# Fitting a helical minibinder to riboflavin synthase

How does a small protein hold on to a surface that is partly greasy and partly polar? At this site on bacterial riboflavin synthase, a helix displayed aromatic and aliphatic side chains, while the neighbouring loops and strands exposed backbone groups and charges. Covering the greasy part releases water, which is favorable. Covering the polar part has a cost unless the binder replaces the hydrogen bonds that water supplied.

The target sequence: MFTGIIQDVGRITAIASEPQQMHIQVESTLDMQGWALGDSVAVNGCCLTITAFPSAHHFAATLSQETLDLTCFARAAVGDAVNLEPALRMGDALGGHMVSGHVDGVGTLCSITPVGEHRVFEFELPVALARYVVVKGSVAVHGVSLTVNSVDGCRFSVNLIPHTLTHTCLGTLKSGGRVNIETDMYGRYVERLTQFAQQEHE

The starting design, a 72-residue minibinder: LPFNLEDFDPEDPDFRRRFDRLMRRARRVYRRYKGRSSRRSRQKMKQELYELLKEFVREAERAEEERRRANQ

Predicted complex (target, then binder):
């Protein structure tokens, strides 16, 4: 379980591809002393299980083929910046919205429009995910909890404040860039409510 | 904020009352927008349903918290 508030921007330092899986090593400035094998960390919003600690500042994880199919990791490269959030502990303060760390799919950055000190990012999604995006609802983009500014068809926009641009890897994203998307659970239930209300109207 | 209907007793009369109210309000929202086909109208309907759902979950969470405190 995660909050969508990024704690560090790490870097992929090693990739080993195998049939139907991928191993990665990630460098981070996070204090890992209290971490254990089997703990969860969100990497660009994808919940991964820690398999090793190659050094005091590195952790390793193994990605399944299913994860590779649903995320940007299929095209990951050594040197890539990644957003990092350790899983919530009992008693931790909850910020943002509830983020499961289960990526629903990949979106594409279509445009960046400066608006004062803010940046408006417009993303495009597959239609299967776009239906769950609701204006003023939440969406996680590379694990960053964001409020939806607008929706038009399969496109939605978010307004990124300077803090988010400087403290996440979203600040270095360019048009055509791909991002991991997790849609809001409430958006999924809105689709169900719409179907229910429509059926009873007949 | 965990949203899982299994966390709430569907036979609890208080929960059923709130759920029935949610469904009645959702049907009213749908009827207000029925016959409007624009993307903007669809999004406004979804936004209204989204807010109803958030209110329902908040009310359910408050009621559960009050029950826990009363059962000390």

Every structure and outcome here came from a prediction model, and real binding may differ.

The binder began with its second helix lying across target Val134, Tyr186 and Val190, and its first helix beside target residues Leu193 to His201. Each mutant was built on the best design so far, the incumbent, and compared with it. Substitutions always refer to the binder.

## p.Lys34Glu+p.Tyr50Thr

Our first mutant was predicted to bind far worse. Binder Lys34 had only grazed target His201, but Tyr50 had lain against target Val134, Gly137, Asp184, Tyr186 and Val190, hydrogen bonding to Asp184 and the Ser138 backbone. The mutant had no reliable placement, so its contacts were unknown. Threonine was probably too short to do tyrosine's job, although the charge reversal may also have hurt.

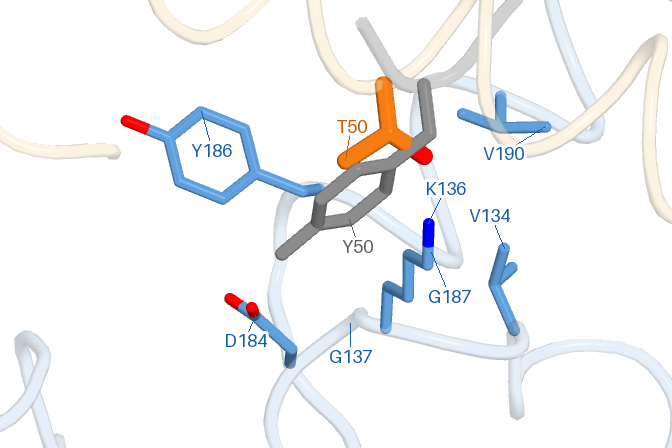
Binder p.Tyr50Thr near target Val134, Asp184, Tyr186 and Val190, with the old side chain gray, the new one orange and target residues blue. In every panel, a dashed line is a polar contact in that particular model; a bond that most other predictions lack is treated as absent in the text.

## p.Gln47Leu+p.Tyr50Phe

Predicted binding fell steeply here too, and the model could not settle on a complex. Binder Gln47 had merely brushed target Val134, Val135 and Lys136. Phenylalanine kept the ring at position 50 but lacked the hydroxyl, which could leave target Asp184 covered without a partner. That was an inference, since the leucine arrived with it.

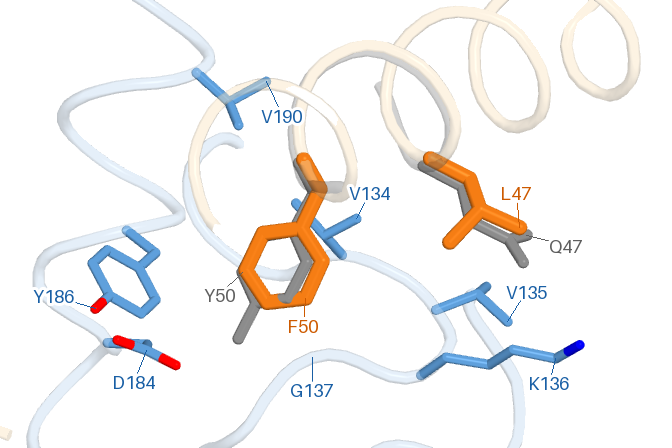
Binder p.Gln47Leu+p.Tyr50Phe beside target Val134, Val135, Lys136, Asp184 and Tyr186.

## p.Pro2Ala+p.Lys54Phe

This pair was predicted to bind worse, with no dependable docking. Binder Pro2 had hardly reached target Met98, while Lys54 had rested on target Tyr186. Lysine's flexible stem can cover a ring while its charge stays in water; a rigid phenylalanine may have fitted less easily.

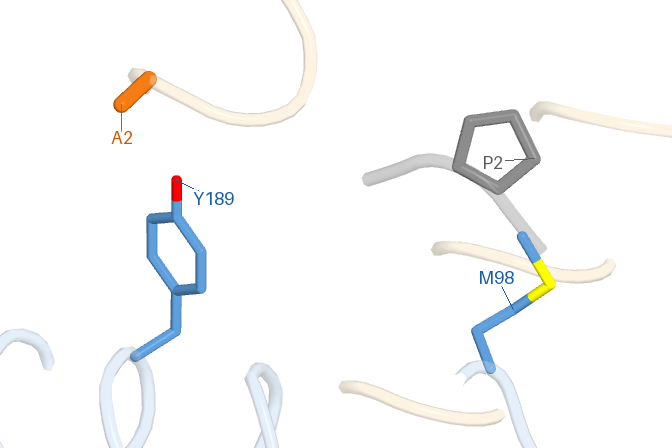
Binder p.Pro2Ala, laid onto the earlier pose, with target Met98 and Tyr189.

## p.Ala26Ile+p.Gln43Tyr

With both side chains enlarged, the mutant was expected to bind much worse, and its position became uncertain. Binder Ala26 had just touched target Ala197. Gln43 had hydrogen bonded to the backbone of target Val133 and Val135 and leaned on Val135 and Val151. An amide can both donate and accept hydrogen bonds in a small space, and tyrosine probably could not copy that geometry. Isoleucine may have added crowding.

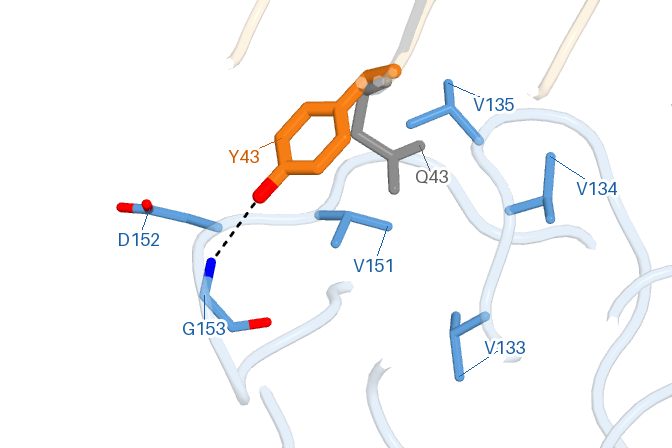
Binder p.Gln43Tyr by target Val133, Val135, Val151 and Asp152.

## p.Arg31Phe+p.Tyr50Ile

The prediction was again for far worse binding. Binder Arg31 had lain against target His201, and Tyr50 had spanned target Val134 and Asp184. No credible complex emerged. Isoleucine offered a greasy surface without tyrosine's reach or hydroxyl, suggesting that hydrophobicity alone was insufficient, though the new phenylalanine could have contributed.

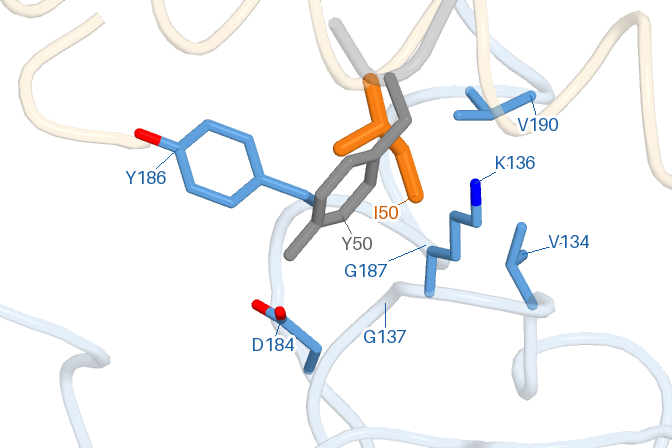
Binder p.Tyr50Ile among target Val134, Gly137, Asp184, Tyr186 and Val190.

## p.Arg27His+p.Gln47Trp

These substitutions gave worse predicted binding and an unresolved arrangement. Binder Arg27 had formed a salt bridge with target Glu200, which a shorter, mostly neutral histidine would struggle to keep. Tryptophan also put considerable bulk where Gln47 had only skimmed target Val134 to Lys136. Either could have been responsible.

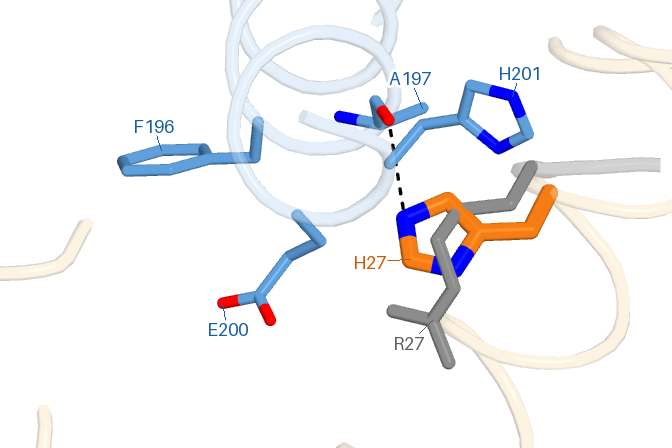
Binder p.Arg27His near target Phe196, Ala197, Glu200 and His201.

## p.Phe3Met+p.Met45Tyr

This mutant was predicted to bind worse, but this time we could inspect its contacts. At binder position 3, methionine touched target Met185, whereas phenylalanine had covered Tyr186 and Tyr189. Binder Tyr45 kept methionine's contact with target Thr194 and added a hydrogen bond to it.

Elsewhere, binder Tyr30 gained target Thr194 and Tyr50 gained Gly187. However, Tyr50 lost target Val190, binder Leu49 lost Thr194, and Gln43 lost its bond to the Val133 backbone. The new hydrogen bond apparently did not repay these losses.

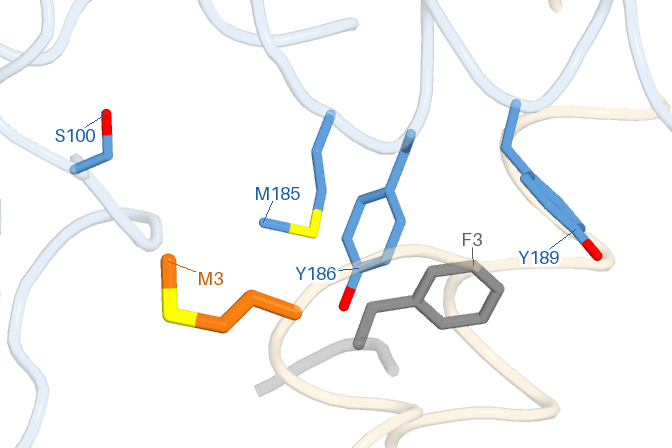
Binder p.Phe3Met with target Ser100, Met185, Tyr186 and Tyr189.

## p.Arg42Ala+p.Gln43Asp

Worse binding was the forecast here, without a trustworthy structure. Binder Arg42 had made only glancing contact with target Thr194. Aspartate is shorter than glutamine and cannot normally donate a side-chain hydrogen bond, so, like tyrosine earlier, it may have been unable to match the backbone of target Val133 and Val135.

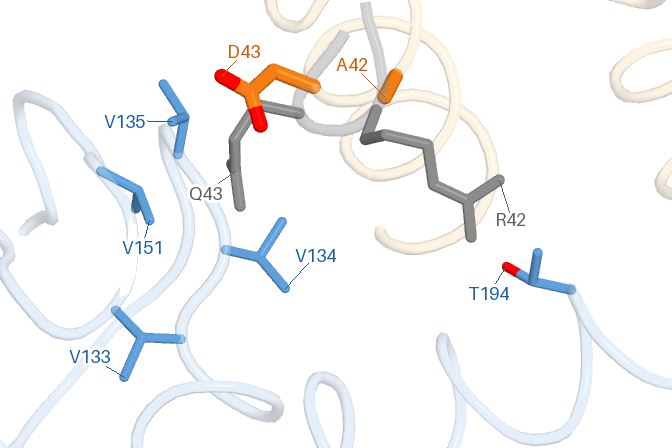
Binder p.Arg42Ala+p.Gln43Asp near target Val133, Val135, Val151 and Thr194.

## p.Arg42Leu+p.Lys46Ala

Removing these two positive charges was predicted to make binding far worse, and no clear binding mode remained. Binder Lys46 had laid its stem on target Val134 and Val190 and hydrogen bonded to the Arg131 backbone. Alanine could supply neither the reach nor the amine. That seemed the likelier cause, though both mutants lacking Arg42 had lost ground.

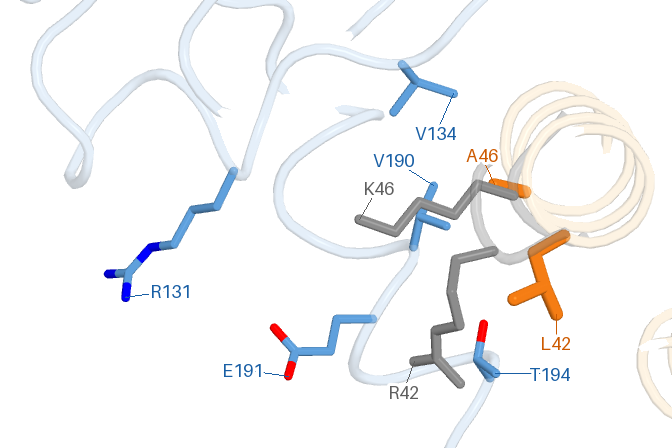
Binder p.Arg42Leu+p.Lys46Ala with target Arg131, Val134, Val190, Glu191 and Thr194.

## p.Arg27Asn+p.Lys34Asn

The double asparagine mutant was expected to bind far worse and could not be placed with confidence. Binder Asn27 had no charge to pair with target Glu200, while Lys34 had little contact with target His201 to lose. Asparagine is also a poor helix former, so the first helix may have suffered.

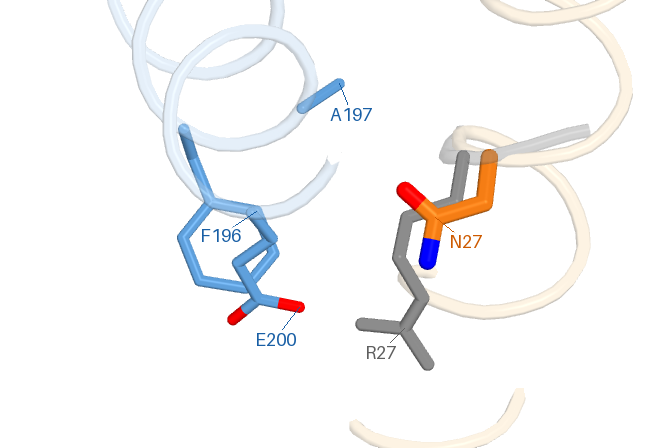
Binder p.Arg27Asn, laid onto the earlier pose, with target Phe196, Ala197 and Glu200.

## p.Arg31Asn+p.Leu49Ile

This mutant was predicted to bind better and became the incumbent. Binder Leu49 had touched target Val190 and Thr194; isoleucine kept Val190 and exchanged Thr194 for Leu193. Branching closer to the backbone may have turned its bulk toward a greasier partner.

Binder Asn31 made no lasting contact, where arginine had touched target His201. Binder Tyr30 also let go of His201, and Met45 left Thr194. So a design could shed contacts and still improve, although neither substitution could be credited alone. Both were carried forward.

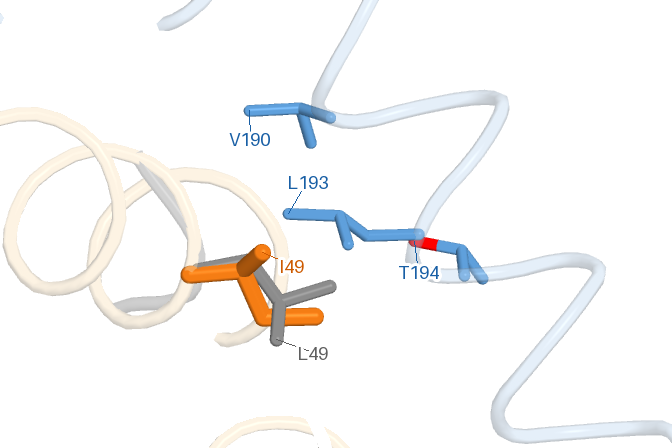
Binder p.Leu49Ile against target Val190, Leu193 and Thr194.

## p.Leu22Met+p.Ala26Gly

Against the new incumbent, this pair was predicted to bind worse. Binder Met22 touched target Leu193 just as leucine had, while Gly26 gave up alanine's faint contact with target Ala197. Binder Met45 regained target Thr194, and Leu53 gained Val190 but lost Tyr186. Glycine may have loosened the helix, but the contacts did not clearly explain the decline.

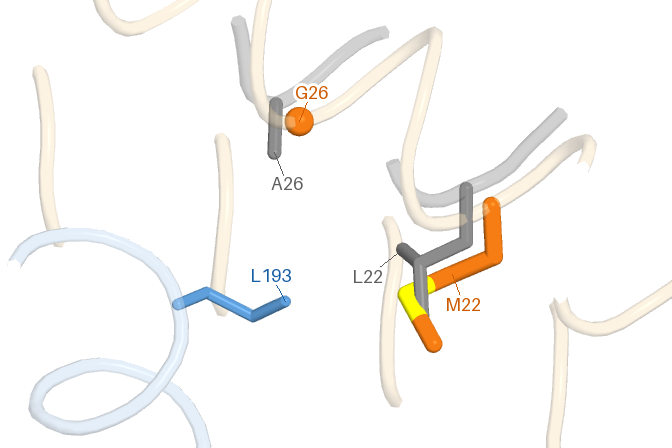
Binder p.Leu22Met+p.Ala26Gly beside target Leu193.

## p.Leu22Asn+p.Leu53Phe

Replacing both leucines led to far worse predicted binding, with no convincing complex. Binder Leu22 had rested on target Leu193, and Leu53 had nestled among target Tyr186, Tyr189 and Leu193. Asparagine brought a polar group to a greasy patch, and phenylalanine may have overfilled a space suited to leucine.

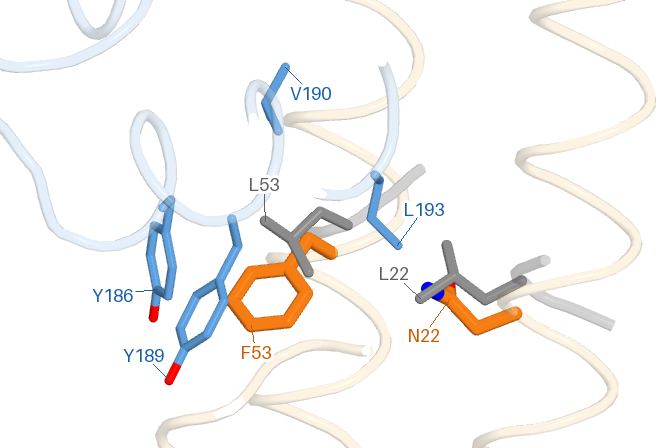
Binder p.Leu22Asn+p.Leu53Phe with target Tyr186, Tyr189, Val190 and Leu193.

## p.Ala26Gly+p.Lys34Gly

Two glycines, and the mutant was predicted to bind far worse, its docking left in doubt. Yet binder Ala26 had scarcely met target Ala197, and Lys34 had no persistent contact in this incumbent. Lost contacts therefore explained little. More plausibly, glycine's flexibility destabilized the helix that presented the other side chains.

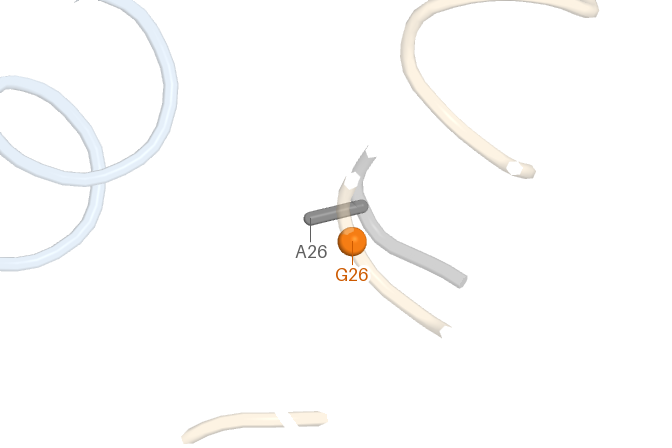
Binder p.Ala26Gly, with no target residue close enough to be drawn.

## p.Leu22Ile+p.Arg27Ile

For this mutant, computed binding was much worse and no placement was reliable. Binder Leu22 had contacted target Leu193, and Arg27 had by now settled against target Ala197. Isoleucine offered neither leucine's shape nor arginine's long polar reach. The same leucine-to-isoleucine swap had been part of a gain at position 49, a reminder that such swaps need judging in context.

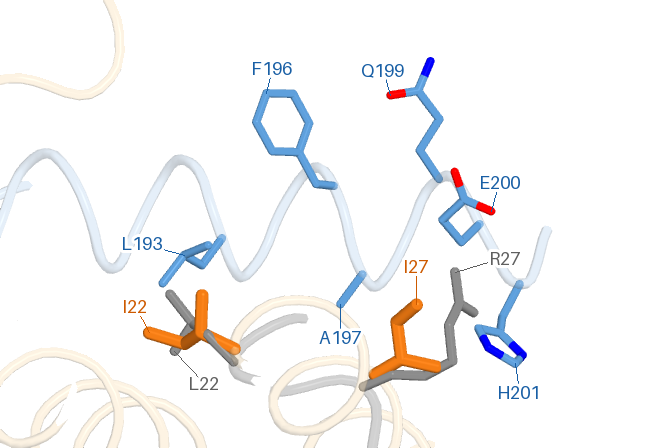
Binder p.Leu22Ile+p.Arg27Ile near target Leu193, Phe196, Ala197 and Glu200.

## p.Arg27Gln+p.Tyr50Phe

This combination was predicted to bind far worse, again without a dependable complex. Binder Arg27 had lain on target Ala197, and Tyr50 had retained its hydrogen bond to target Asp184. Phenylalanine had now appeared in two large declines with different partners, pointing toward the hydroxyl. Still, every mutant replacing Arg27 had also declined, so the blame could not be divided.

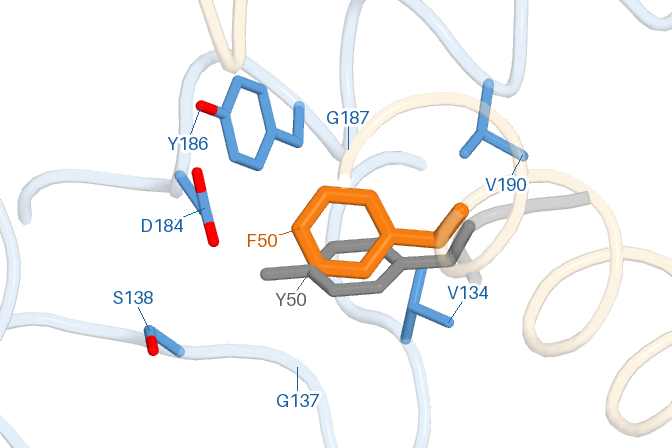
Binder p.Tyr50Phe, laid onto the earlier pose, with target Val134, Ser138, Asp184 and Tyr186.

## p.Phe15Tyr+p.Phe19Met

This mutant was predicted to bind far better and took over as incumbent. Neither binder position held a steady contact with the target, before or after. The contact changes lay elsewhere: binder Pro2 reached target Arg192 and Ala26 reached Leu193, while Gln43 stopped leaning on Val135. The substitutions may have adjusted the binder's internal packing and so its fit, but the contacts alone did not explain so large a gain.

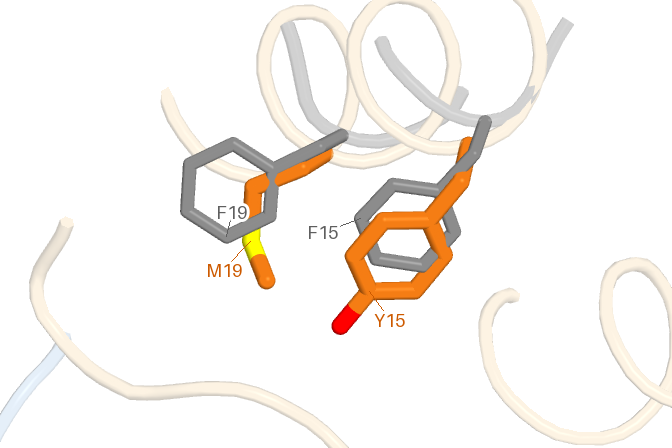
Binder p.Phe15Tyr+p.Phe19Met, with no target residue close enough to be drawn.

## What the target asked of a binder

That last mutant was the best overall. It carried p.Phe15Tyr+p.Phe19Met+p.Arg31Asn+p.Leu49Ile, had a confidently modelled interface, and was predicted to bind far better than the starting design.

The final sequence: LPFNLEDFDPEDPDYRRRMDRLMRRARRVYNRYKGRSSRRSRQKMKQEIYELLKEFVREAERAEEERRRANQ

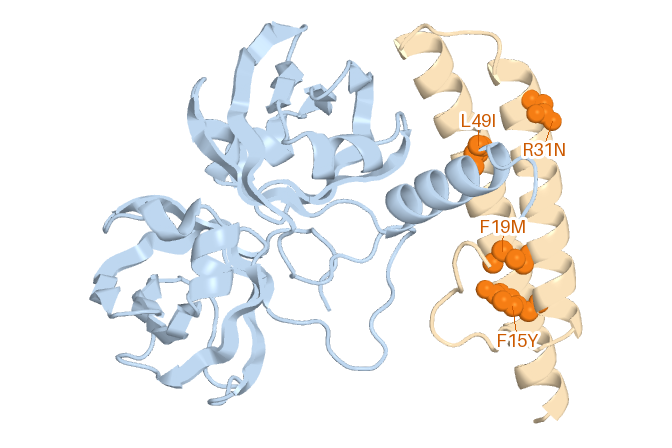
The final complex, with the target pale blue, the binder pale orange and side chains that differ from the start as orange spheres.

Because substitutions came in pairs, the lessons for single positions remained inferences. The predictions favored a tyrosine at binder position 50, with its ring against target Val134, Tyr186 and Val190 and its hydroxyl available to Asp184. Around it they favored long polar side chains: Gln43 for the backbone of target Val133 and Val135, and Lys46 for the Arg131 backbone and, in the final model, a salt bridge with Glu191. Binder Arg39 paired with target Asp152 but was never varied.

Along the target helix, the predictions favored closely fitted hydrophobic side chains. Binder Phe3, Leu22, Ala26 and Ile49 gathered around target Leu193, while Leu53 and Val57 covered Tyr186. Further along, binder Met23 met target Phe196, Tyr30 lay over Thr194, Ala197 and Gln198, and Arg27 hydrogen bonded to the backbone of Ala197 and Gln199. Away from the interface, the pairing of Tyr15 and Met19 was favored.

The predictions argued against removing the hydroxyl at position 50, replacing the polar side chains at 27, 43 and 46, forcing larger rings into positions such as 43 and 53, and putting glycine in the first helix.